# Reading an antibody interface with EutQ, mutation by mutation

The starting design was an antibody Fv of 234 residues, set against the ethanolamine utilization protein EutQ from Pseudomonadota. All structures and binding outcomes here are predictions from a modelled interface, not measurements.

Target sequence: MSVVVHFKSSDRVFEPYGESSDKASISRLVGPGLSKSMGAGVARFDGCSIAWTVLYDELIVTLEGTFRLRVGDAVHECAPGDVLWIPAHTPLHYEGDGATVFYALSPVDWRQRAERADNG

Starting design: VH: QVQLVQSGAEVKKPGSSVKVSCKASGGTFSNLNIHWVRQAPGQGLEWMGIILIRIGRPYYNQRFKGRVTITADESTSTAYMELSSLRSEDTAVYYCARLYDPYRIRDKGDVWGQGTLVTVSS VL: DIVMTQTPLSLSVTPGQPASISCRSSQSLFHFHAGNSLHWYLQKPGQSPQLLIYEISKRASGVPDRFSGSGSGTDFTLKISRVEAEDVGVYYCMQDLFAPYTFGQGTKLEIK

The predicted pose of the binder on its target:
Amino acid sequence: MSVVVHFKSSDRVFEPYGESSDKASISRLVGPGLSKSMGAGVARFDGCSIAWTVLYDELIVTLEGTFRLRVGDAVHECAPGDVLWIPAHTPLHYEGDGATVFYALSPVDWRQRAERADNG
Amino acid sequence: QVQLVQSGAEVKKPGSSVKVSCKASGGTFSNLNIHWVRQAPGQGLEWMGIILIRIGRPYYNQRFKGRVTITADESTSTAYMELSSLRSEDTAVYYCARLYDPYRIRDKGDVWGQGTLVTVSS
Amino acid sequence: DIVMTQTPLSLSVTPGQPASISCRSSQSLFHFHAGNSLHWYLQKPGQSPQLLIYEISKRASGVPDRFSGSGSGTDFTLKISRVEAEDVGVYYCMQDLFAPYTFGQGTKLEIK
């Protein structure tokens, strides 16, 4: 049986991402051990440009600072309270200046989905 | 502390099946992701698949697709791996493991079962 | 499938000397949500594998500080600053970014 989990901001632990720990970090909250469908966490970006092609649909809410999403020539600059919808298979760069964001994504098992095999 | 205890060694003939059990204790079973890894004698490690127990869904290395079935029984806190149509090349030690998981904030280490030797010989 | 290639496959080292093992992935293992998806395992003779280094450079609990990991993108290195007798075994790099998860071929470390 799943239960409600309260992730208090005062308990949040950020882990560095990439080679420089002062430019990007992530606090992973919801994964496949907790949810059947969605992943979620909090991330920070400060003076970085992180290339990725998402393998999931993603929502990002900016909580602090300035978050930027670069998609080709377009730059989506987000202030606190702004929400971005990012469809799967979007090639992008995550960027920011003192940015803290909440993200949610689906499906939570995107890492295990190598092909469209029917496993059950 | 999570512990994984596997069923004992088996000797099988080609063409038969084997089902290895992996009993978990010391944690919440539904939060576990149980991997299966095998090692043929004198050879390296080969990942066979994983079951995400919360989701109730196994994922397989395509090398074994059609021959491997990974299941879990929440009532007994036991995961299973069944390999069918056995060949002599399937002789190996089979491990279950709870591997490193970036979502697990505490206890960053992994836990391995003791291994189950499956010998396939005519 | 992400292919993991280790070099060398065998290494013979005089005690007290350094050792270095390389691992190359067929694609980048960095990912924002998954983290640094490269890990190192040691399998000592007659034992189950054990986690040595996770996320490229972080030592698992109880691993001596003579073990260090480094790398970026597709090229990774495990170093042992001073090899000791208990370090014998087979070292594997492993990726868990995308299923199927894959191991390198292994590097057997022996004492000269």

Numbering runs sequentially along each chain and follows no antibody scheme. Binder residues carry VH or VL, and residues without a chain label belong to the target.

In the starting model, CDR-L1 lay against a largely aromatic surface, where VL H31, VL F32 and VL H33 met target residues including Y17, F45, W52 and Y56. CDR-L3 sat beside the helix bearing W110, R111 and Q112. From CDR-H2, VH R57 and VH Y59 both engaged the target's D109, while CDR-H3 rested on R28 and V30 to P32. This design served as the first reference.

## 1. VL F32Y

VL F32Y was predicted to leave binding about the same and was not kept. The phenylalanine in CDR-L1 had nestled among the target's Y17, A43, F45 and Y94. Tyrosine retained only the backbone hydrogen bond to Y17, and neighbouring VL H31 lost its own bond to that residue. The contacts do not explain why these losses cost so little.

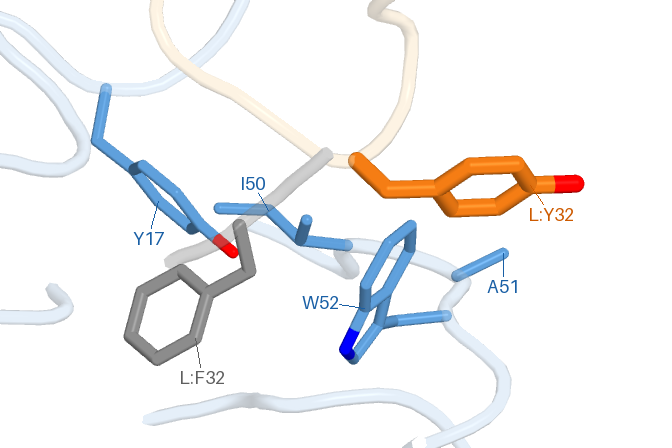
VL F32Y near target Y17, I50 and W52, with the old binder laid onto the new pose, the old side chain gray, the new one orange and target residues blue. In every panel, a dashed line is a polar contact in that particular model; the description keeps to bonds found in a majority of the models.

## 2. VL H31Y

With VL H31Y, the modelled interaction was essentially unchanged, so the reference stood. Tyrosine preserved the histidine's backbone hydrogen bond to Y17 and its packing against W52 and W110. It also reached Y56 and hydrogen-bonded to both W52 and Y56. New hydrogen bonds need not bring a net gain, since polar groups must give up water to form them.

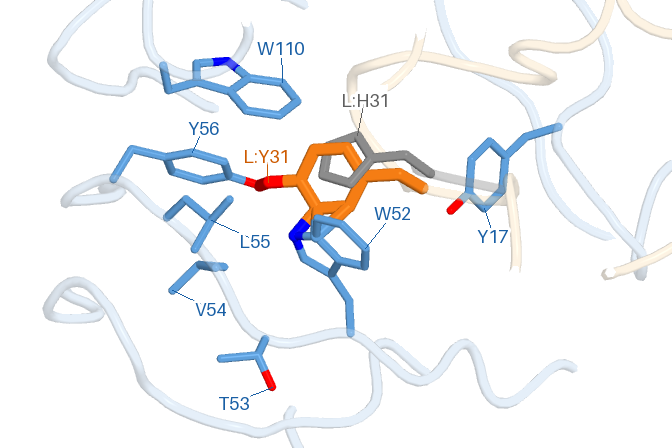
VL H31Y with target Y17, W52, Y56 and W110.

## 3. VH R54I

VH R54I was predicted to be harmless but no improvement, and was set aside. The CDR-H2 arginine had hydrogen-bonded to S2 and the backbone of G33 while leaning on L34. Isoleucine, whose side chain cannot form such bonds, lay against S35 and K36 instead. The arginine's polar contacts therefore appeared replaceable.

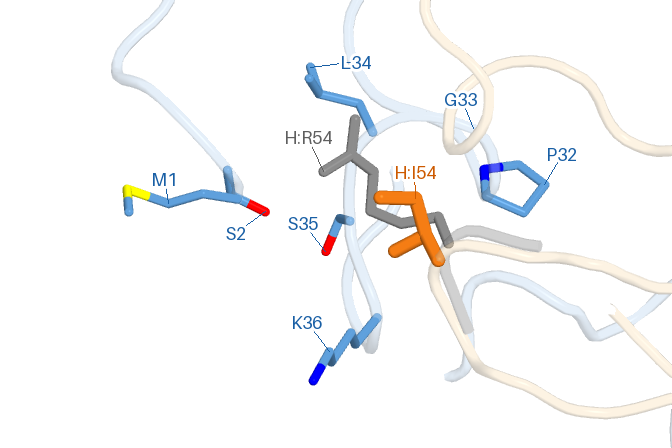
VH R54I beside target S2 and the stretch from P32 to K36.

## 4. VH I105V

Expected affinity held steady with VH I105V, and the reference kept its isoleucine. That CDR-H3 residue had only grazed R28, and valine, one carbon smaller, made no lasting target contact. There was probably little to lose at this edge of the interface.

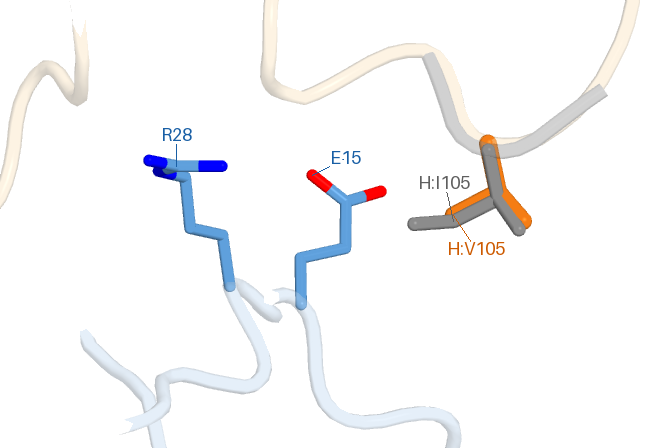
VH I105V with target E15 and R28.

## 5. VL N36Y/L97W

The pair VL N36Y/L97W made no appreciable difference to predicted binding and was not carried forward. Both original residues had been marginal contacts. The new CDR-L1 tyrosine hydrogen-bonded to the backbone of G18, while the CDR-L3 tryptophan lay against W52 and W110 and formed a backbone hydrogen bond to R111. However, VL A99 lost its backbone bond to R111 and its packing on Q112, so gains and losses may have cancelled.

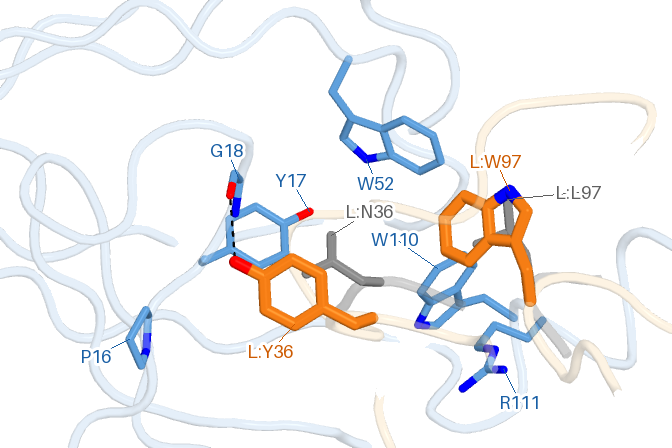
VL N36Y/L97W with target Y17, G18, W52, W110 and R111.

## 6. VL H31D

VL H31D was predicted to boost binding and became the reference. Aspartate gave up the backbone hydrogen bond to Y17, hydrogen-bonded to W52 and Y56, and fitted against both rings and W110. A carboxylate is a good acceptor for a tryptophan NH and a tyrosine hydroxyl. Yet tyrosine had bonded to the same partners in round 2 without benefit, which suggests that aspartate's charge or compactness mattered.

Contacts also changed elsewhere. VL F30 met Y17, VH R57 bonded to the backbone of K36, VH L52 moved from Q112 to P32, and VH R54 released S2 and G33. This wider adjustment may have contributed.

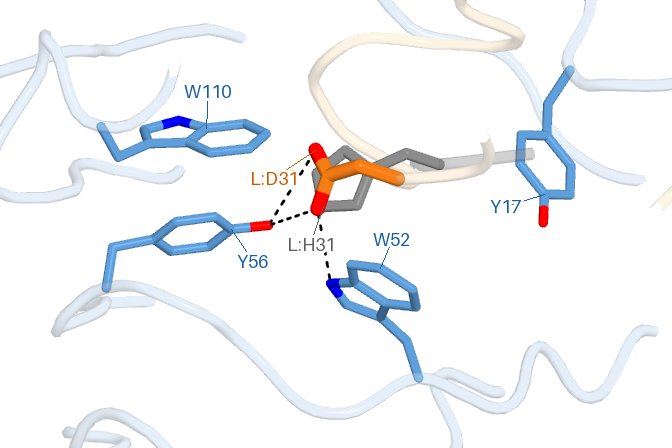
VL H31D among target Y17, W52, Y56 and W110.

## 7. VH I55V

The modelled interaction got weaker with VH I55V, which was dropped. Isoleucine in CDR-H2 had covered S35 and K36, whereas valine reached only K36. The hydrogen bonds from VH R57 to the K36 backbone and from VL Y101 to the R111 backbone disappeared, and VH L52 and VH R54 returned to their starting partners. The extra carbon plausibly helped seat CDR-H2 against this target loop.

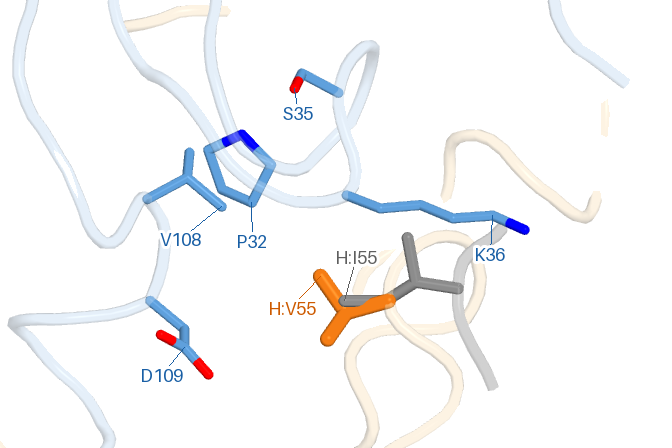
VH I55V near target S35, K36 and D109, with the old binder laid onto the new pose.

## 8. VL F30N

VL F30N was expected to leave affinity much as it was, and the reference did not change. The CDR-L1 phenylalanine had rested on Y17, I50 and W52, while asparagine merely brushed Y17 and W52. VL F98 also traded contact with W110 for R111. Despite its hydrophobic neighbours, the ring of VL F30 seemed dispensable.

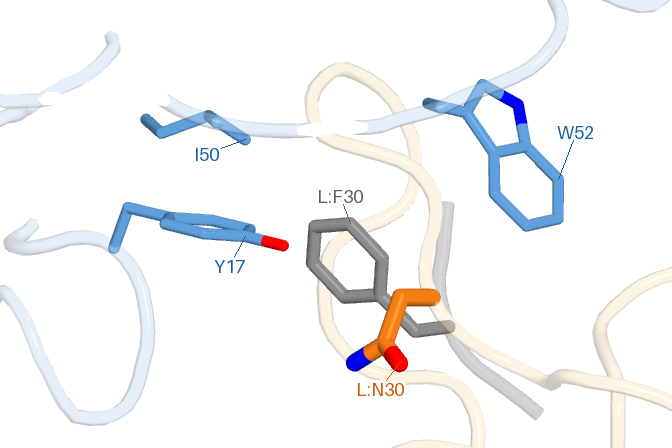
VL F30N with target Y17, I50 and W52.

## 9. VH N33Q/Y59V

VH N33Q/Y59V was predicted to diminish binding sharply, and neither mutation was kept. In CDR-H1, glutamine stayed at the fringe of the target near G33, much as asparagine had. In CDR-H2, valine still touched Q112 but lost the tyrosine's hydrogen bond and packing with D109. VH R57 and VL Y101 lost their bonds to the target backbone, and VL D31 no longer packed against Y56. The missing tyrosine was the likelier cause, although this round could not separate the two mutations.

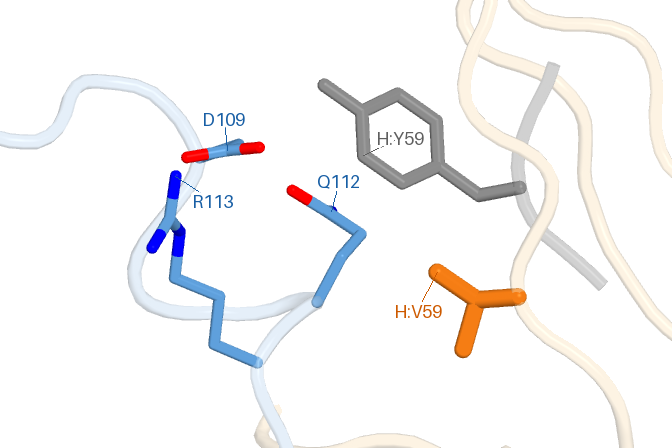
VH Y59V with target D109, Q112 and R113.

## 10. VL F32Y/F98W

Together, VL F32Y/F98W were expected to reduce affinity, so the reference stayed. VL F32 had been surrounded by Y17, I26, A43, F45, I50 and Y94, of which tyrosine retained only Y17 and I50. In CDR-L3, tryptophan kept the phenylalanine's partners and added W52, R111 and A114. The pose shifted, however, and VL D31 lost its hydrogen bond to W52.

The added bulk may have disturbed the fit. VL F32Y had been neutral alone, but that was before VL H31D, so neither mutation could be singled out.

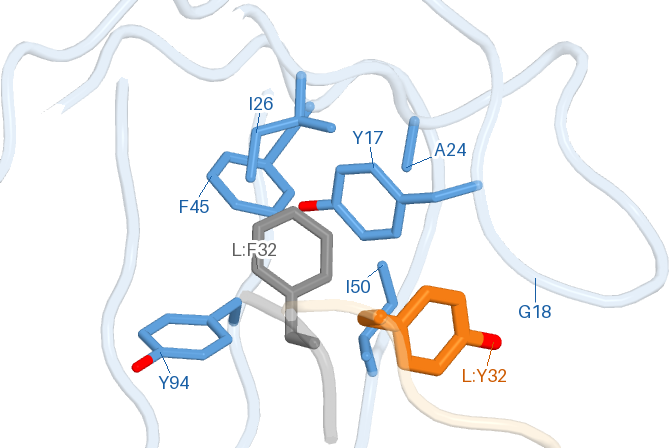
VL F32Y with target Y17, I26, F45, I50 and Y94.

## 11. VL F98L

VL F98L made the modelled interaction stronger and joined VL H31D in the reference. Leucine held on to L55 and W110 but no longer reached R116. Nearby, VL F32 gained packing against W52 as VL D31 lost it. These small changes do not clearly account for the gain. A compact aliphatic side chain may simply have fitted better than a ring, which would agree with the tryptophan result in round 10.

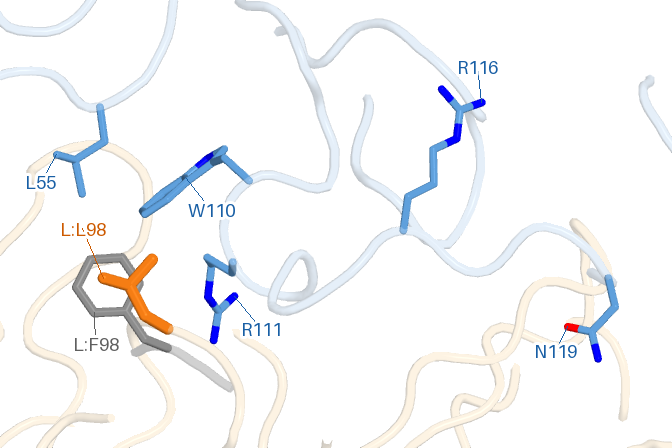
VL F98L beside target L55, W110, R111 and R116.

## 12. VH G56L

Predicted binding was indifferent to VH G56L, and glycine was retained. Neither residue made a stable target contact from this CDR-H2 position, although VL Y101 picked up packing against R111. A larger hydrophobic side chain presumably offered little without a surface to cover.

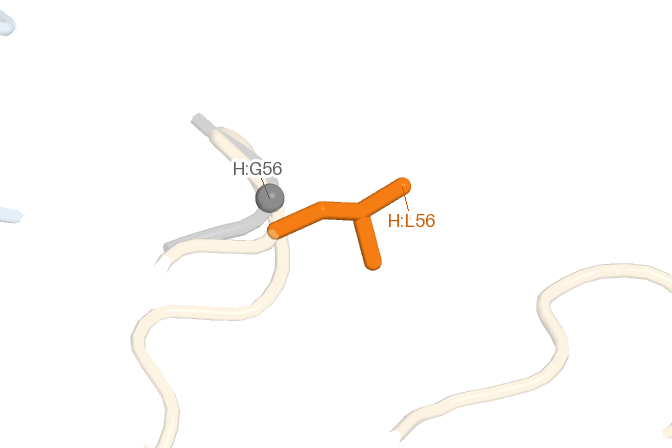
VH G56L, with no target residue close enough to be drawn.

## 13. VH L52Y/VL F30Y

The combination VH L52Y/VL F30Y was predicted to be helpful, and both mutations entered the reference. VH L52 had touched only P32. Tyrosine spanned P32, G33 and Q112 and hydrogen-bonded to Q112, linking a target loop and helix that leucine had contacted by turns.

VL Y30 only skimmed Y17, A51 and W52, giving up the phenylalanine's closer packing. Elsewhere, VL D31 regained its packing on W52, and VL K58 bonded to the backbone of P16. The contacts pointed toward VH Y52 as the main contributor, but neither mutation was tested alone.

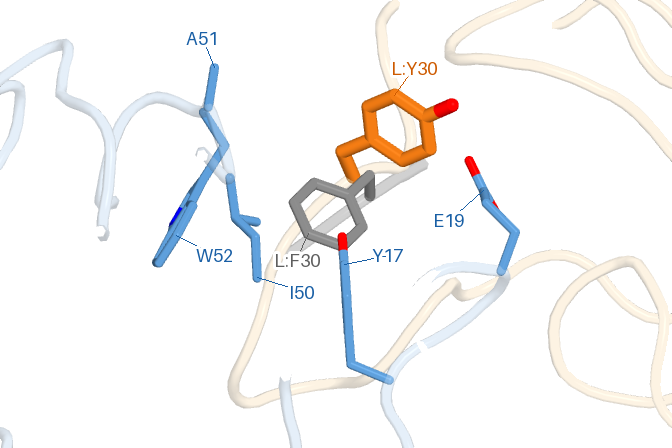
VL F30Y with target Y17, I50, A51 and W52.

## 14. VH Y59Q

VH Y59Q was expected to reduce affinity greatly and was rejected. Like valine in round 9, glutamine kept contact with Q112 but lost both the hydrogen bond and the packing with D109. This time the mutation stood alone. Since neither a small hydrophobic residue nor a flexible polar one held D109, the site probably needed the reach of tyrosine's rigid ring and terminal hydroxyl.

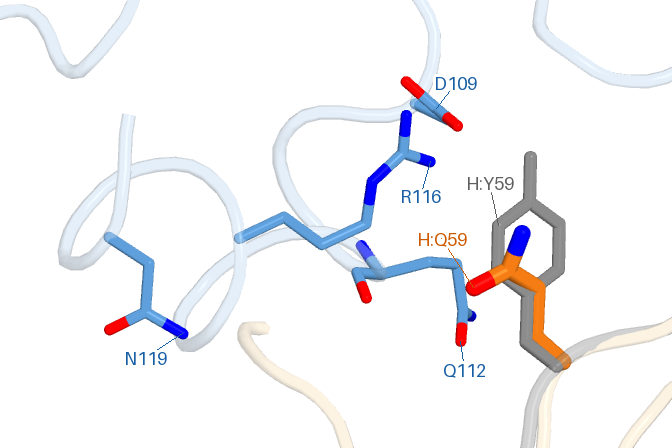
VH Y59Q with target D109, Q112 and R116.

## 15. VH R57E/VL A99E

The modelled interaction became far weaker with VH R57E/VL A99E, leaving the reference in place. VH R57 had formed a salt bridge with D109 and a hydrogen bond to the K36 backbone. Glutamate exchanged these for a salt bridge with K36. VL E99 lost the alanine's backbone bond to R111 and its close fit against Q112 and E115, while VH Y52 let go of Q112.

Both mutations put negative charge near acidic target residues, D109 and E115, so repulsion was a plausible cause. Their separate shares remained unknown.

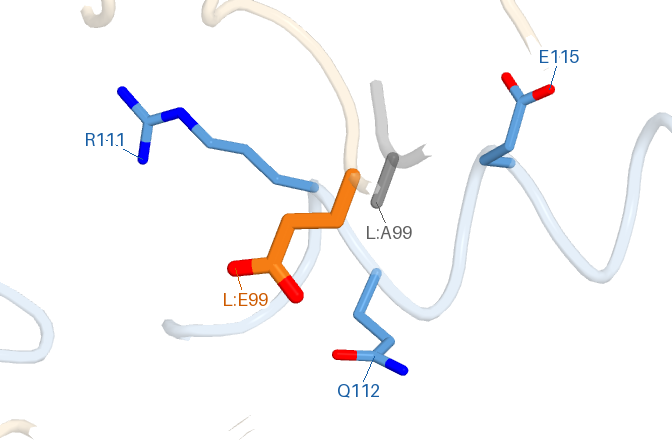
VL A99E with target R111, Q112 and E115.

## The resulting design

The best design overall was the reference from round 13, carrying VH L52Y and VL F30Y/H31D/F98L. It was predicted to bind far better than the start, and its interface was modelled with confidence.

Final design: VH: QVQLVQSGAEVKKPGSSVKVSCKASGGTFSNLNIHWVRQAPGQGLEWMGIIYIRIGRPYYNQRFKGRVTITADESTSTAYMELSSLRSEDTAVYYCARLYDPYRIRDKGDVWGQGTLVTVSS VL: DIVMTQTPLSLSVTPGQPASISCRSSQSLYDFHAGNSLHWYLQKPGQSPQLLIYEISKRASGVPDRFSGSGSGTDFTLKISRVEAEDVGVYYCMQDLLAPYTFGQGTKLEIK

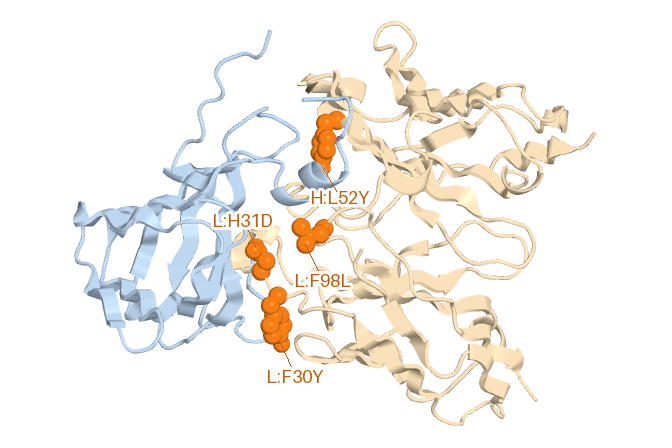
The whole final complex, with the target pale blue, the binder pale orange and the side chains that differ from the start as orange spheres.

## What EutQ wants from a binder

On the aromatic surface, the predictions favor a small hydrogen-bond acceptor, VL D31, facing the target's W52 and Y56, and a moderately sized hydrophobic residue, VL L98, against L55 and W110. VL F32 supplied broad nonpolar packing beside them. VL H33 bonded to Y56 and E58, VL D96 paired with R111, VH K108 paired with E15, and VH Y103 covered the region around V30, though the importance of these unmutated residues was not tested.

Around the target's D109, the clearest preference is for tyrosine at VH 59. The predictions also favor isoleucine over valine at VH 55, against K36. On the evidence of paired mutations, they favor tyrosine at VH 52 to bridge P32 and Q112, arginine at VH 57 to meet D109, and a small residue at VL 99 beside the helix.

VH 54, VH 56, VH 105 and VL 30 tolerated the substitutions tried. The predictions argue against giving up the D109 contacts, placing acids at both VH 57 and VL 99, or enlarging VL 32 and VL 98 together. Across the series, they favor side chains of suitable size and chemistry over those that simply touch more of the target.